# A nanobody against a Herbaspirillum antibiotic biosynthesis monooxygenase

An arginine on a helix of the target reaches into the nanobody, meeting acidic and nonpolar side chains. The target is an antibiotic biosynthesis monooxygenase from an unclassified Herbaspirillum, possibly a single domain of it. All structures and binding effects described here are computed, and none has been measured.

Target sequence: MQKILISYSTRPERADENADLIRDVFDELRKTAPEGLRYMALRAANGQFFHFLQAPEGVEPFAQSEAFASFQWDIRTRLLAPAQRLDVTVVGSYGMTDDDS

Starting nanobody sequence: QVQLVESGGGLVQAGGSLRLSCAASGSTVSKYDVGWYRQAPGKQRELVAVINRGGSIFYADSVEGRSTISSDNAKNTVYLQLSSLKPEDTAVYYCNADKNGILSMRPDDDYWGQGTQVTVSS

Predicted complex (target, then binder):
Amino acid sequence: MQKILISYSTRPERADENADLIRDVFDELRKTAPEGLRYMALRAANGQFFHFLQAPEGVEPFAQSEAFASFQWDIRTRLLAPAQRLDVTVVGSYGMTDDDS
Amino acid sequence: QVQLVESGGGLVQAGGSLRLSCAASGSTVSKYDVGWYRQAPGKQRELVAVINRGGSIFYADSVEGRSTISSDNAKNTVYLQLSSLKPEDTAVYYCNADKNGILSMRPDDDYWGQGTQVTVSS
Repeated sequence: MQKILISYSTRPERADENADLIRDVFDELRKTAPEGLRYMALRAANGQFFHFLQAPEGVEPFAQSEAFASFQWDIRTRLLAPAQRLDVTVVGSYGMTDDDS
Repeated sequence: QVQLVESGGGLVQAGGSLRLSCAASGSTVSKYDVGWYRQAPGKQRELVAVINRGGSIFYADSVEGRSTISSDNAKNTVYLQLSSLKPEDTAVYYCNADKNGILSMRPDDDYWGQGTQVTVSS
């Protein structure tokens, strides 16, 4: 299992659009239910977004995702600077599956 | 491995034009989303223009109407034509090639060139 954290800040006027596109990705995931993917997306009040993903090695979880293609289509125009990507290890986790409201 | 070399920068007077080139080697440029970014001293690197693998083109608001991005796959090169240049366009311009997209699980390779300086004098 590989784990990554992606972070970026959007232009303020593009933040709601970015979040809506992400919600469409999650709506699609609830229907397709891909095996082995764990994914959480977060939006901070200052327009910063974080994506935490876990997937099996060598698997690209969004390769056939129409919603993700729409999210990614013009994302570079929404960002203030290039996104940062980190490979991560989990130091601890508590109650994360129950935070979905 | 992809290597990117920018060229075409220089000193130009306000209102002038420059054509920047990003020559790629080690792979074909058509396999990547290719973007031009710029960075002025003390500022973050910002998008100027991008051409995606499918040929879709996007421009930053700050250069829309004053720039044209294009590719020549036979020469394995992406171009950025800048016109109506202003002193605020002064920056180092970087080419970027990205294959896997923002949420790819592969530890991938943002390929960046070393940059070419553009200086616009008033």

Numbering runs sequentially along each chain, without an antibody scheme. That arginine is target R76, paired with binder D33 and D98. Binder CDR2 lies against the same helix, while CDR3 reaches nonpolar residues on the target's strands and helix. Each step makes replacements in the current lead, initially the starting nanobody.

## Step 1: F58L + N100Y

Binder F58, in CDR2, rests on target W73, D74 and T77, while N100 in CDR3 has no lasting contact. The pair is predicted to weaken binding and is dropped. L58 keeps only T77, and Y100 grazes target Q72. Reduced coverage of the helix may contribute, though the two effects cannot be separated.

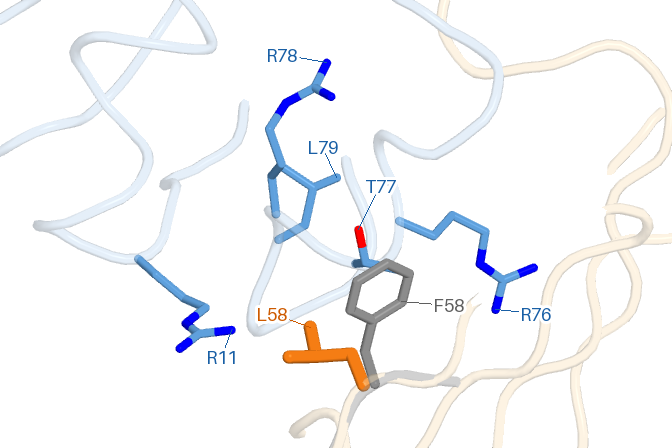
F58L near target R76 and T77, with the old binder overlaid on the new pose; in close-ups the old side chain is gray, the new one orange and target residues blue. Only one of the repeated predictions is pictured each time, with dashes for its possible hydrogen bonds; the text goes by what most predictions agree on, which may be fewer bonds.

## Step 2: F58L + I102V

Binder F58 covers the target helix, and I102 in CDR3 sits against target I6, Y8, F68, I75 and A83. These replacements are expected to reduce affinity, so the lead stands. L58 loses W73, and V102 keeps Y8, I75 and a backbone hydrogen bond to Q72. In this pose, the smaller side chains may leave nonpolar surface uncovered.

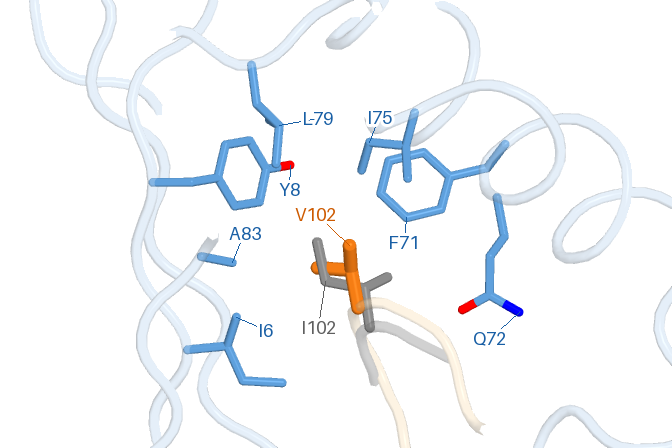
I102V among target I6, Y8, Q72 and I75.

## Step 3: L103R

Binder L103, in CDR3, occupies a pocket lined by target I6, Y39, H51, L53, F62 and F68. Arginine is predicted to be severely harmful and is discarded. No reliable complex emerges, probably because a long, charged side chain is costly to bury in such nonpolar surroundings.

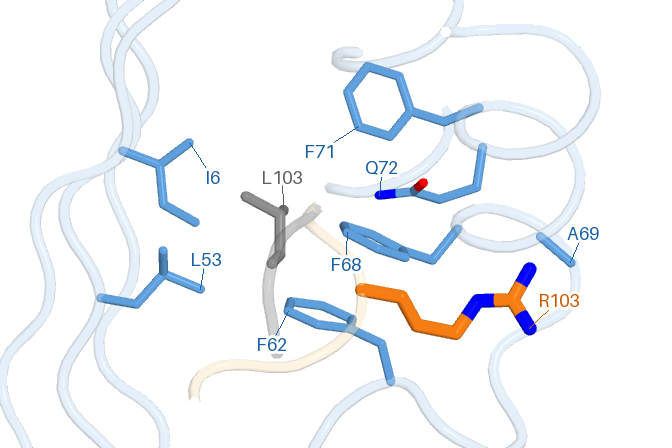
L103R near target I6, L53, F62 and F68.

## Step 4: V50D

Binder V50, in CDR2, leans on target R76. The replacement is predicted to be harmless but no improvement, and is not kept. D50 forms a salt bridge with R76 while binder D33 loses its own, so one ion pair seems simply to substitute for another.

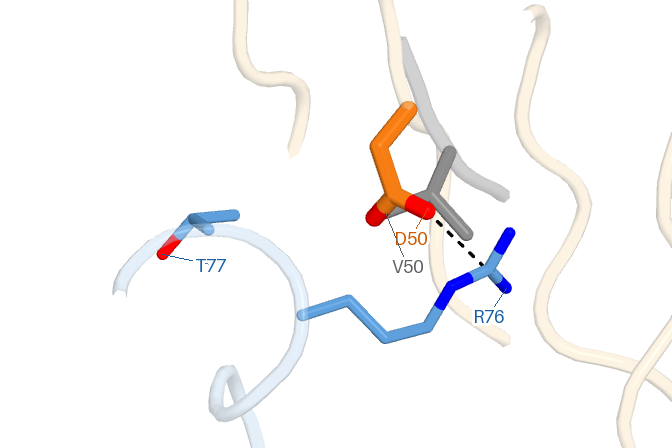
V50D beside target R76 and T77.

## Step 5: F58I + L103N

Binder F58 lies on target W73, D74 and T77, and L103 fills the nonpolar pocket. Together these replacements are predicted to weaken binding greatly, and both are dropped. The pose becomes uncertain. Burying a polar amide at 103 is a plausible cause, although I58 may share the responsibility.

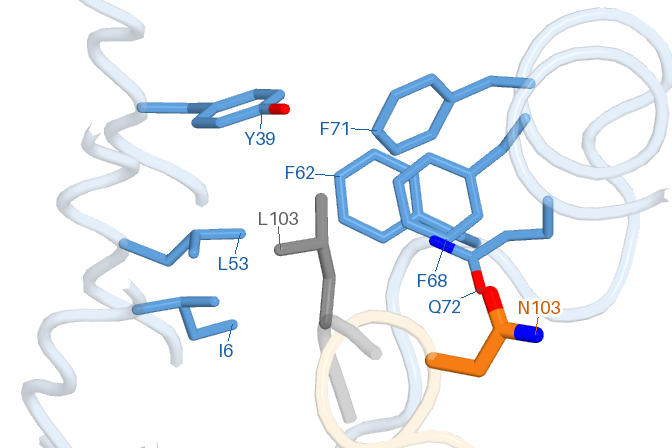
L103N near target I6, Y39, L53 and F68.

## Step 6: D33Q

Binder D33, in CDR1, lies against target R76 in a salt bridge. Glutamine is expected to reduce affinity, and aspartate stays. Q33 hydrogen-bonds instead to target Q72 and the W73 backbone, while the binder framework loses contacts with target R76, A81 and P82. The charge pair probably helps hold the nanobody in position.

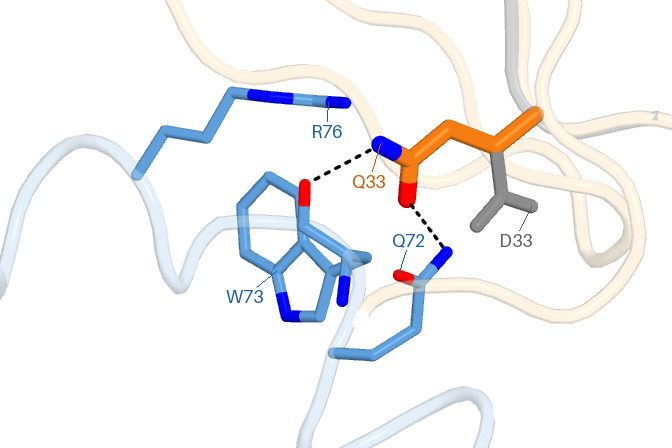
D33Q near target Q72, W73 and R76, with the old binder overlaid on the new pose.

## Step 7: V50D + P107E

Binder V50 touches target R76, and P107 in CDR3 only brushes target Q2, R85 and D87. Affinity is expected to stay about the same, so the lead is unchanged. D50 pairs with R76 and E107 with R85, but binder D98 loses its R76 bridge and F58 loses W73 and D74. Gains and losses may cancel.

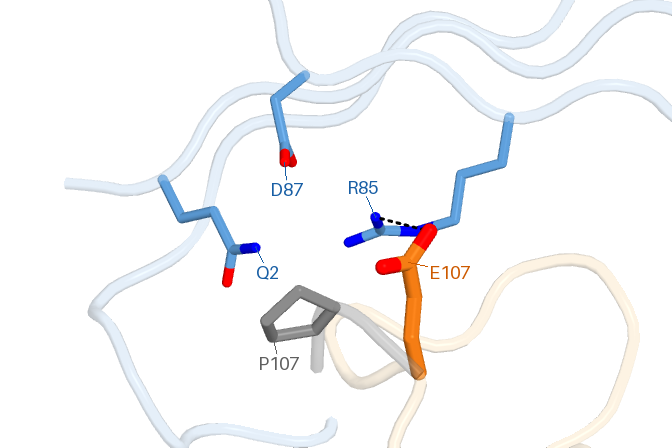
P107E beside target Q2, R85 and D87.

## Step 8: N52S + S104I

Binder N52, in CDR2, skims target W73 and R76. S104, in CDR3, hydrogen-bonds to target E60 and, through backbone, to R85. The combination is predicted to be very harmful and is set aside. It yields no dependable pose. Isoleucine may crowd a spot suited to a small residue, but its effect is not isolated.

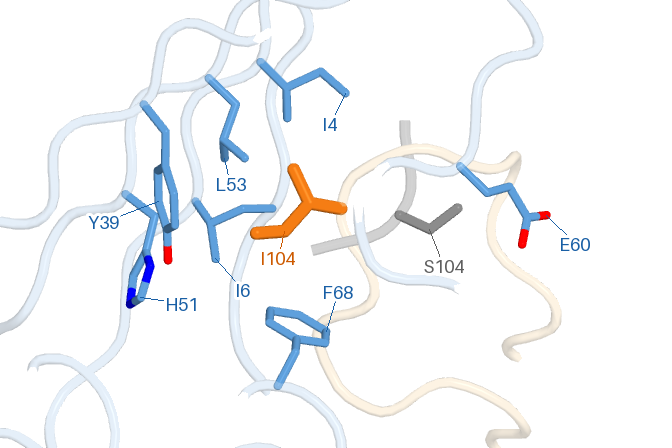
S104I near target I4, H51, L53 and E60.

## Step 9: D33F + S104D

Binder D33 pairs with target R76, and S104 bonds to target E60 and R85. A large reduction in affinity is expected, and neither replacement is kept. The complex cannot be placed with confidence. Phenylalanine removes a charge partner for R76 and aspartate puts negative charge near E60, so either could be responsible.

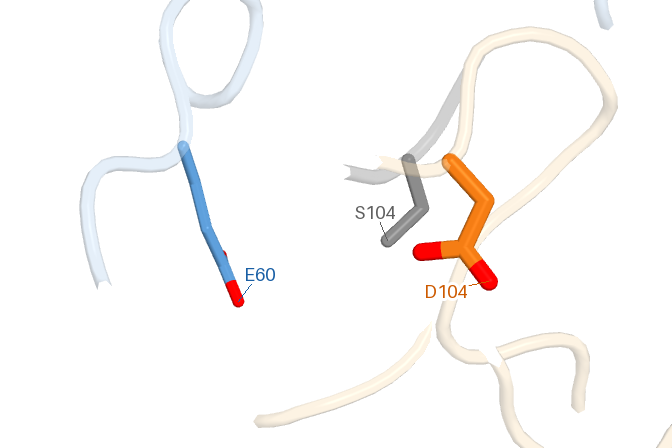
S104D beside target E60.

## Step 10: T28S + R53K

Neither binder T28 in CDR1 nor binder R53 in CDR2 holds a persistent target contact. The pair is predicted to strengthen binding and becomes the current lead. S28 and K53 also make no lasting contact. In CDR3, I102 trades target F68 for Q72, and L103 trades target L53 for F71, but these shifts do not explain the gain.

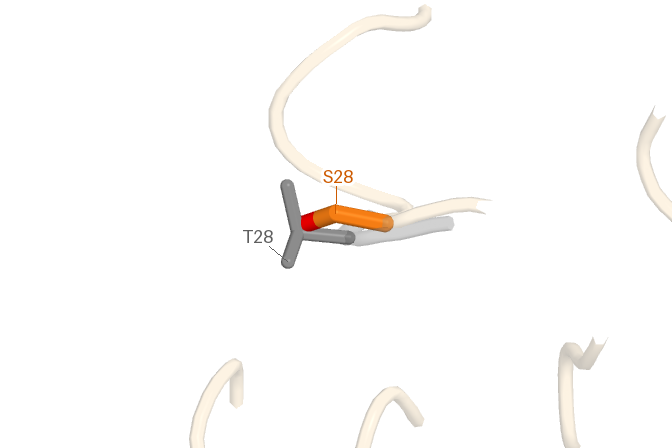
T28S, with no target residue close enough to be drawn.

## Step 11: I102Q

Binder I102 now touches target I6, Y8, Q72, I75 and A83. Glutamine is predicted to weaken binding sharply and is discarded. Q102 leaves I6 and Y8, lies on I75, R76 and L79, and hydrogen-bonds to the A83 backbone. That bond apparently cannot repay the cost of a polar group in this nonpolar patch.

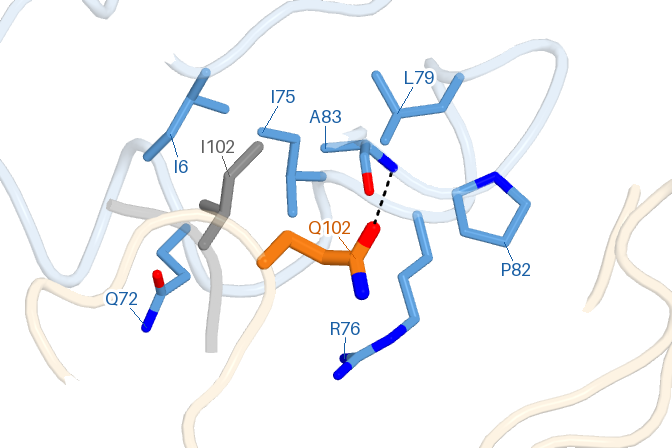
I102Q among target I6, I75, R76, L79 and A83.

## Step 12: F58L + I102V

The pair from step 2 returns, now alongside S28 and K53. Binder F58 covers target W73, D74 and T77, and I102 reaches target I6, Y8, Q72, I75 and A83. The replacements are predicted to be helpful and join the current lead.

This time L58 retains all of phenylalanine's partners, and V102 settles against I75 and R76. Binder N52 gains a hydrogen bond to the W73 backbone, and L103 a backbone bond to Q72. The reversal suggests that the pair's value depends on how the loops seat, though how S28 and K53 would influence this is unclear.

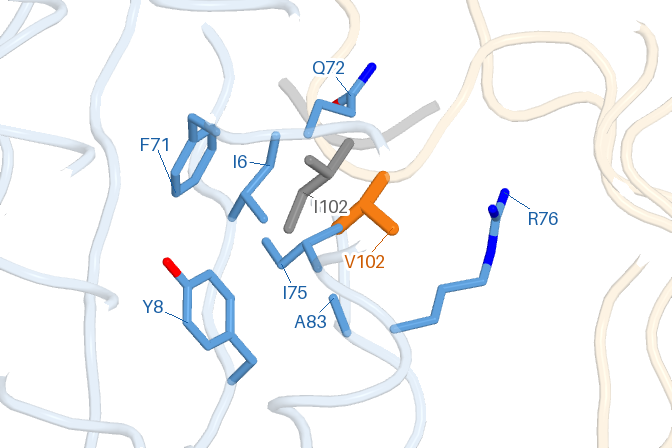
I102V near target Q72, I75 and R76.

## Step 13: L58F + L103Y

Binder L58 rests on target W73, D74 and T77, while L103 touches target I6, H51, F68 and F71. This pair is expected to reduce affinity substantially and is dropped. F58 keeps the same partners. Y103 touches more of the pocket and hydrogen-bonds to H51, but its backbone bond to Q72 disappears, as does that of binder M105 to target R85. The ring may displace the loop, although F58 could also contribute.

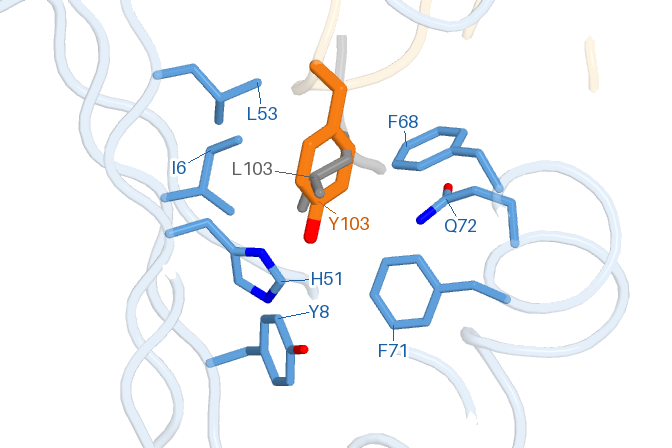
L103Y among target I6, H51, L53, F68 and F71.

## Step 14: Y59F + V102I

Binder Y59, in CDR2, grazes target T77, and V102 sits on target I75 and R76. The prediction is much weaker binding, so the lead stands. F59 has no stable contact, while I102 recovers I6, Y8 and A83. The contacts do not account for the loss, and since earlier leads carry I102, the missing tyrosine hydroxyl may matter.

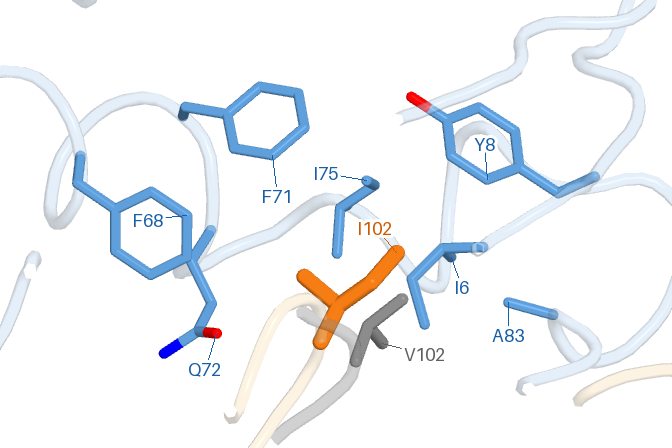
V102I among target I6, Y8, I75 and A83.

## Step 15: L103V

Binder L103 contacts target I6, H51, F68 and F71, with a backbone hydrogen bond to Q72. Valine is expected to enhance affinity and enters the current lead. V103 keeps exactly these partners, so the contacts offer no explanation. A compact, branched side chain may fit with less strain while keeping the pocket nonpolar.

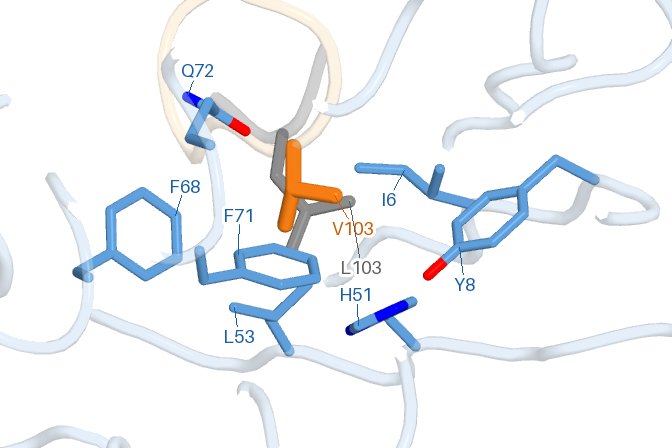
L103V among target I6, H51, F68 and F71.

## Step 16: G101I + S104R

In CDR3, binder G101 lightly touches target Q72 and R76, and S104 has a backbone hydrogen bond to target R85. These replacements are predicted to be highly harmful and are not kept. No trustworthy pose results. Both add bulk around V102 and V103, and losing glycine restricts the backbone, so the loop may no longer fit.

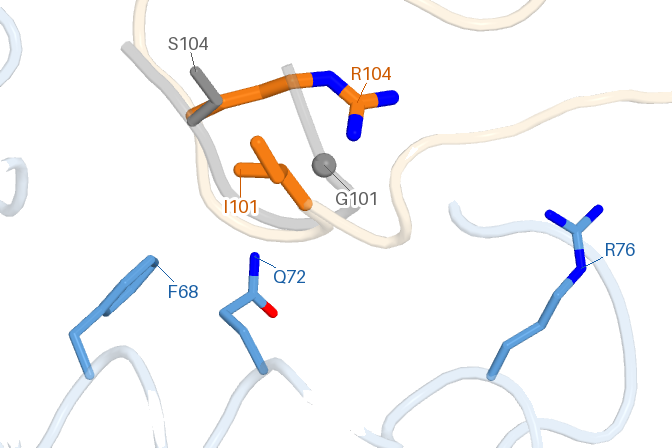
S104R and G101I near target F68, Q72 and R76.

## Step 17: I57T

Binder I57, in CDR2, makes no sustained contact with the target. Threonine is predicted to be harmless, without benefit, and the lead keeps isoleucine. T57 also stays clear of the target, which probably explains the tolerance, although binder N52 loses its bond to the target W73 backbone.

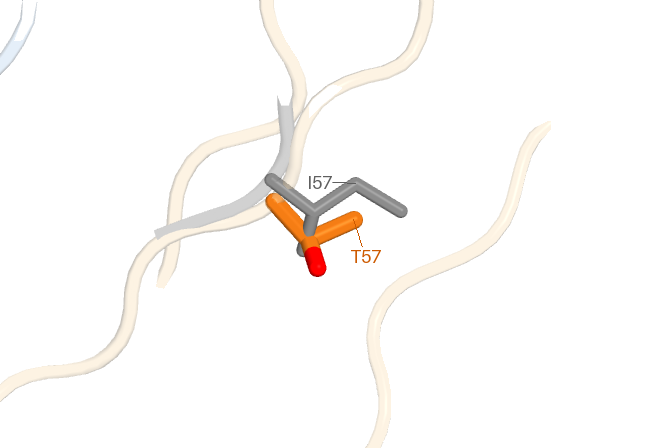
I57T, with no target residue close enough to be drawn.

## Step 18: M105A + P107I

In CDR3, binder M105 spreads over target Q2, I4, L53, Q54, A55 and P61, while P107 just reaches Q2 and R85. The pair is predicted to strengthen binding and is carried forward.

A105 retains only P61, while I107 lies across target Q2, I4, R85, L86 and D87. Binder D98 gains a salt bridge to R85, G101 a backbone bond to it, and V103 a contact with target L53. Alanine may make room for isoleucine to cover the strands, but neither replacement is tested alone.

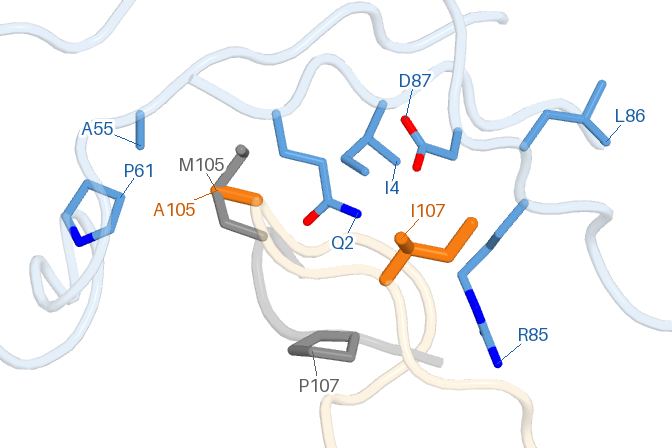
M105A and P107I near target Q2, I4, P61, R85 and D87.

## The resulting design

The best design is the lead from step 18, carrying T28S + R53K + F58L + I102V + L103V + M105A + P107I. It is predicted to bind far more strongly than the starting nanobody, with a confidently modelled interface.

Final nanobody sequence: QVQLVESGGGLVQAGGSLRLSCAASGSSVSKYDVGWYRQAPGKQRELVAVINKGGSILYADSVEGRSTISSDNAKNTVYLQLSSLKPEDTAVYYCNADKNGVVSARIDDDYWGQGTQVTVSS

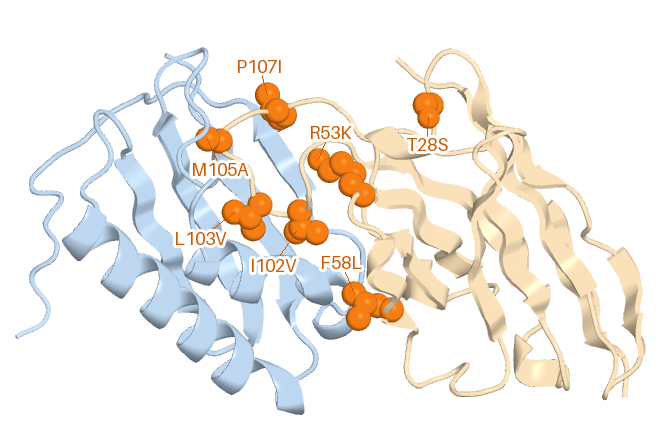
The whole final complex, with the target pale blue, the binder pale orange and side chains that differ from the start as orange spheres.

## What this target wants from a binder

The predictions favor compact aliphatic side chains in CDR3. Valine at binder 103 suits the pocket of target I6, H51, L53, F68 and F71, and valine at 102 covers target I75 and R76. Isoleucine at 107, paired with alanine at 105, covers the strands around target I4 and L86.

They also favor acidic partners for the target's arginines: binder D33 and D98 at R76, and D98 and D110 at R85. Binder R106 pairs with target E60, and binder D61 with target R11. Adding acids at 50 and 107 brings no predicted gain.

Nonpolar contacts complete the modelled interface, with binder L47 on target R76 and T77, and binder Y37 and W112 on target P82. Binder L58 covers target W73, D74 and T77, though it is favored only together with V102 and in the presence of S28 and K53.

The predictions argue against arginine at binder 103, glutamine at 102 and removing the charge at 33. Asparagine or tyrosine at 103, and any replacement of G101, S104 or Y59, also deserve caution, though that evidence comes only from paired replacements. Throughout, a well-seated loop appears to matter more than additional contacts.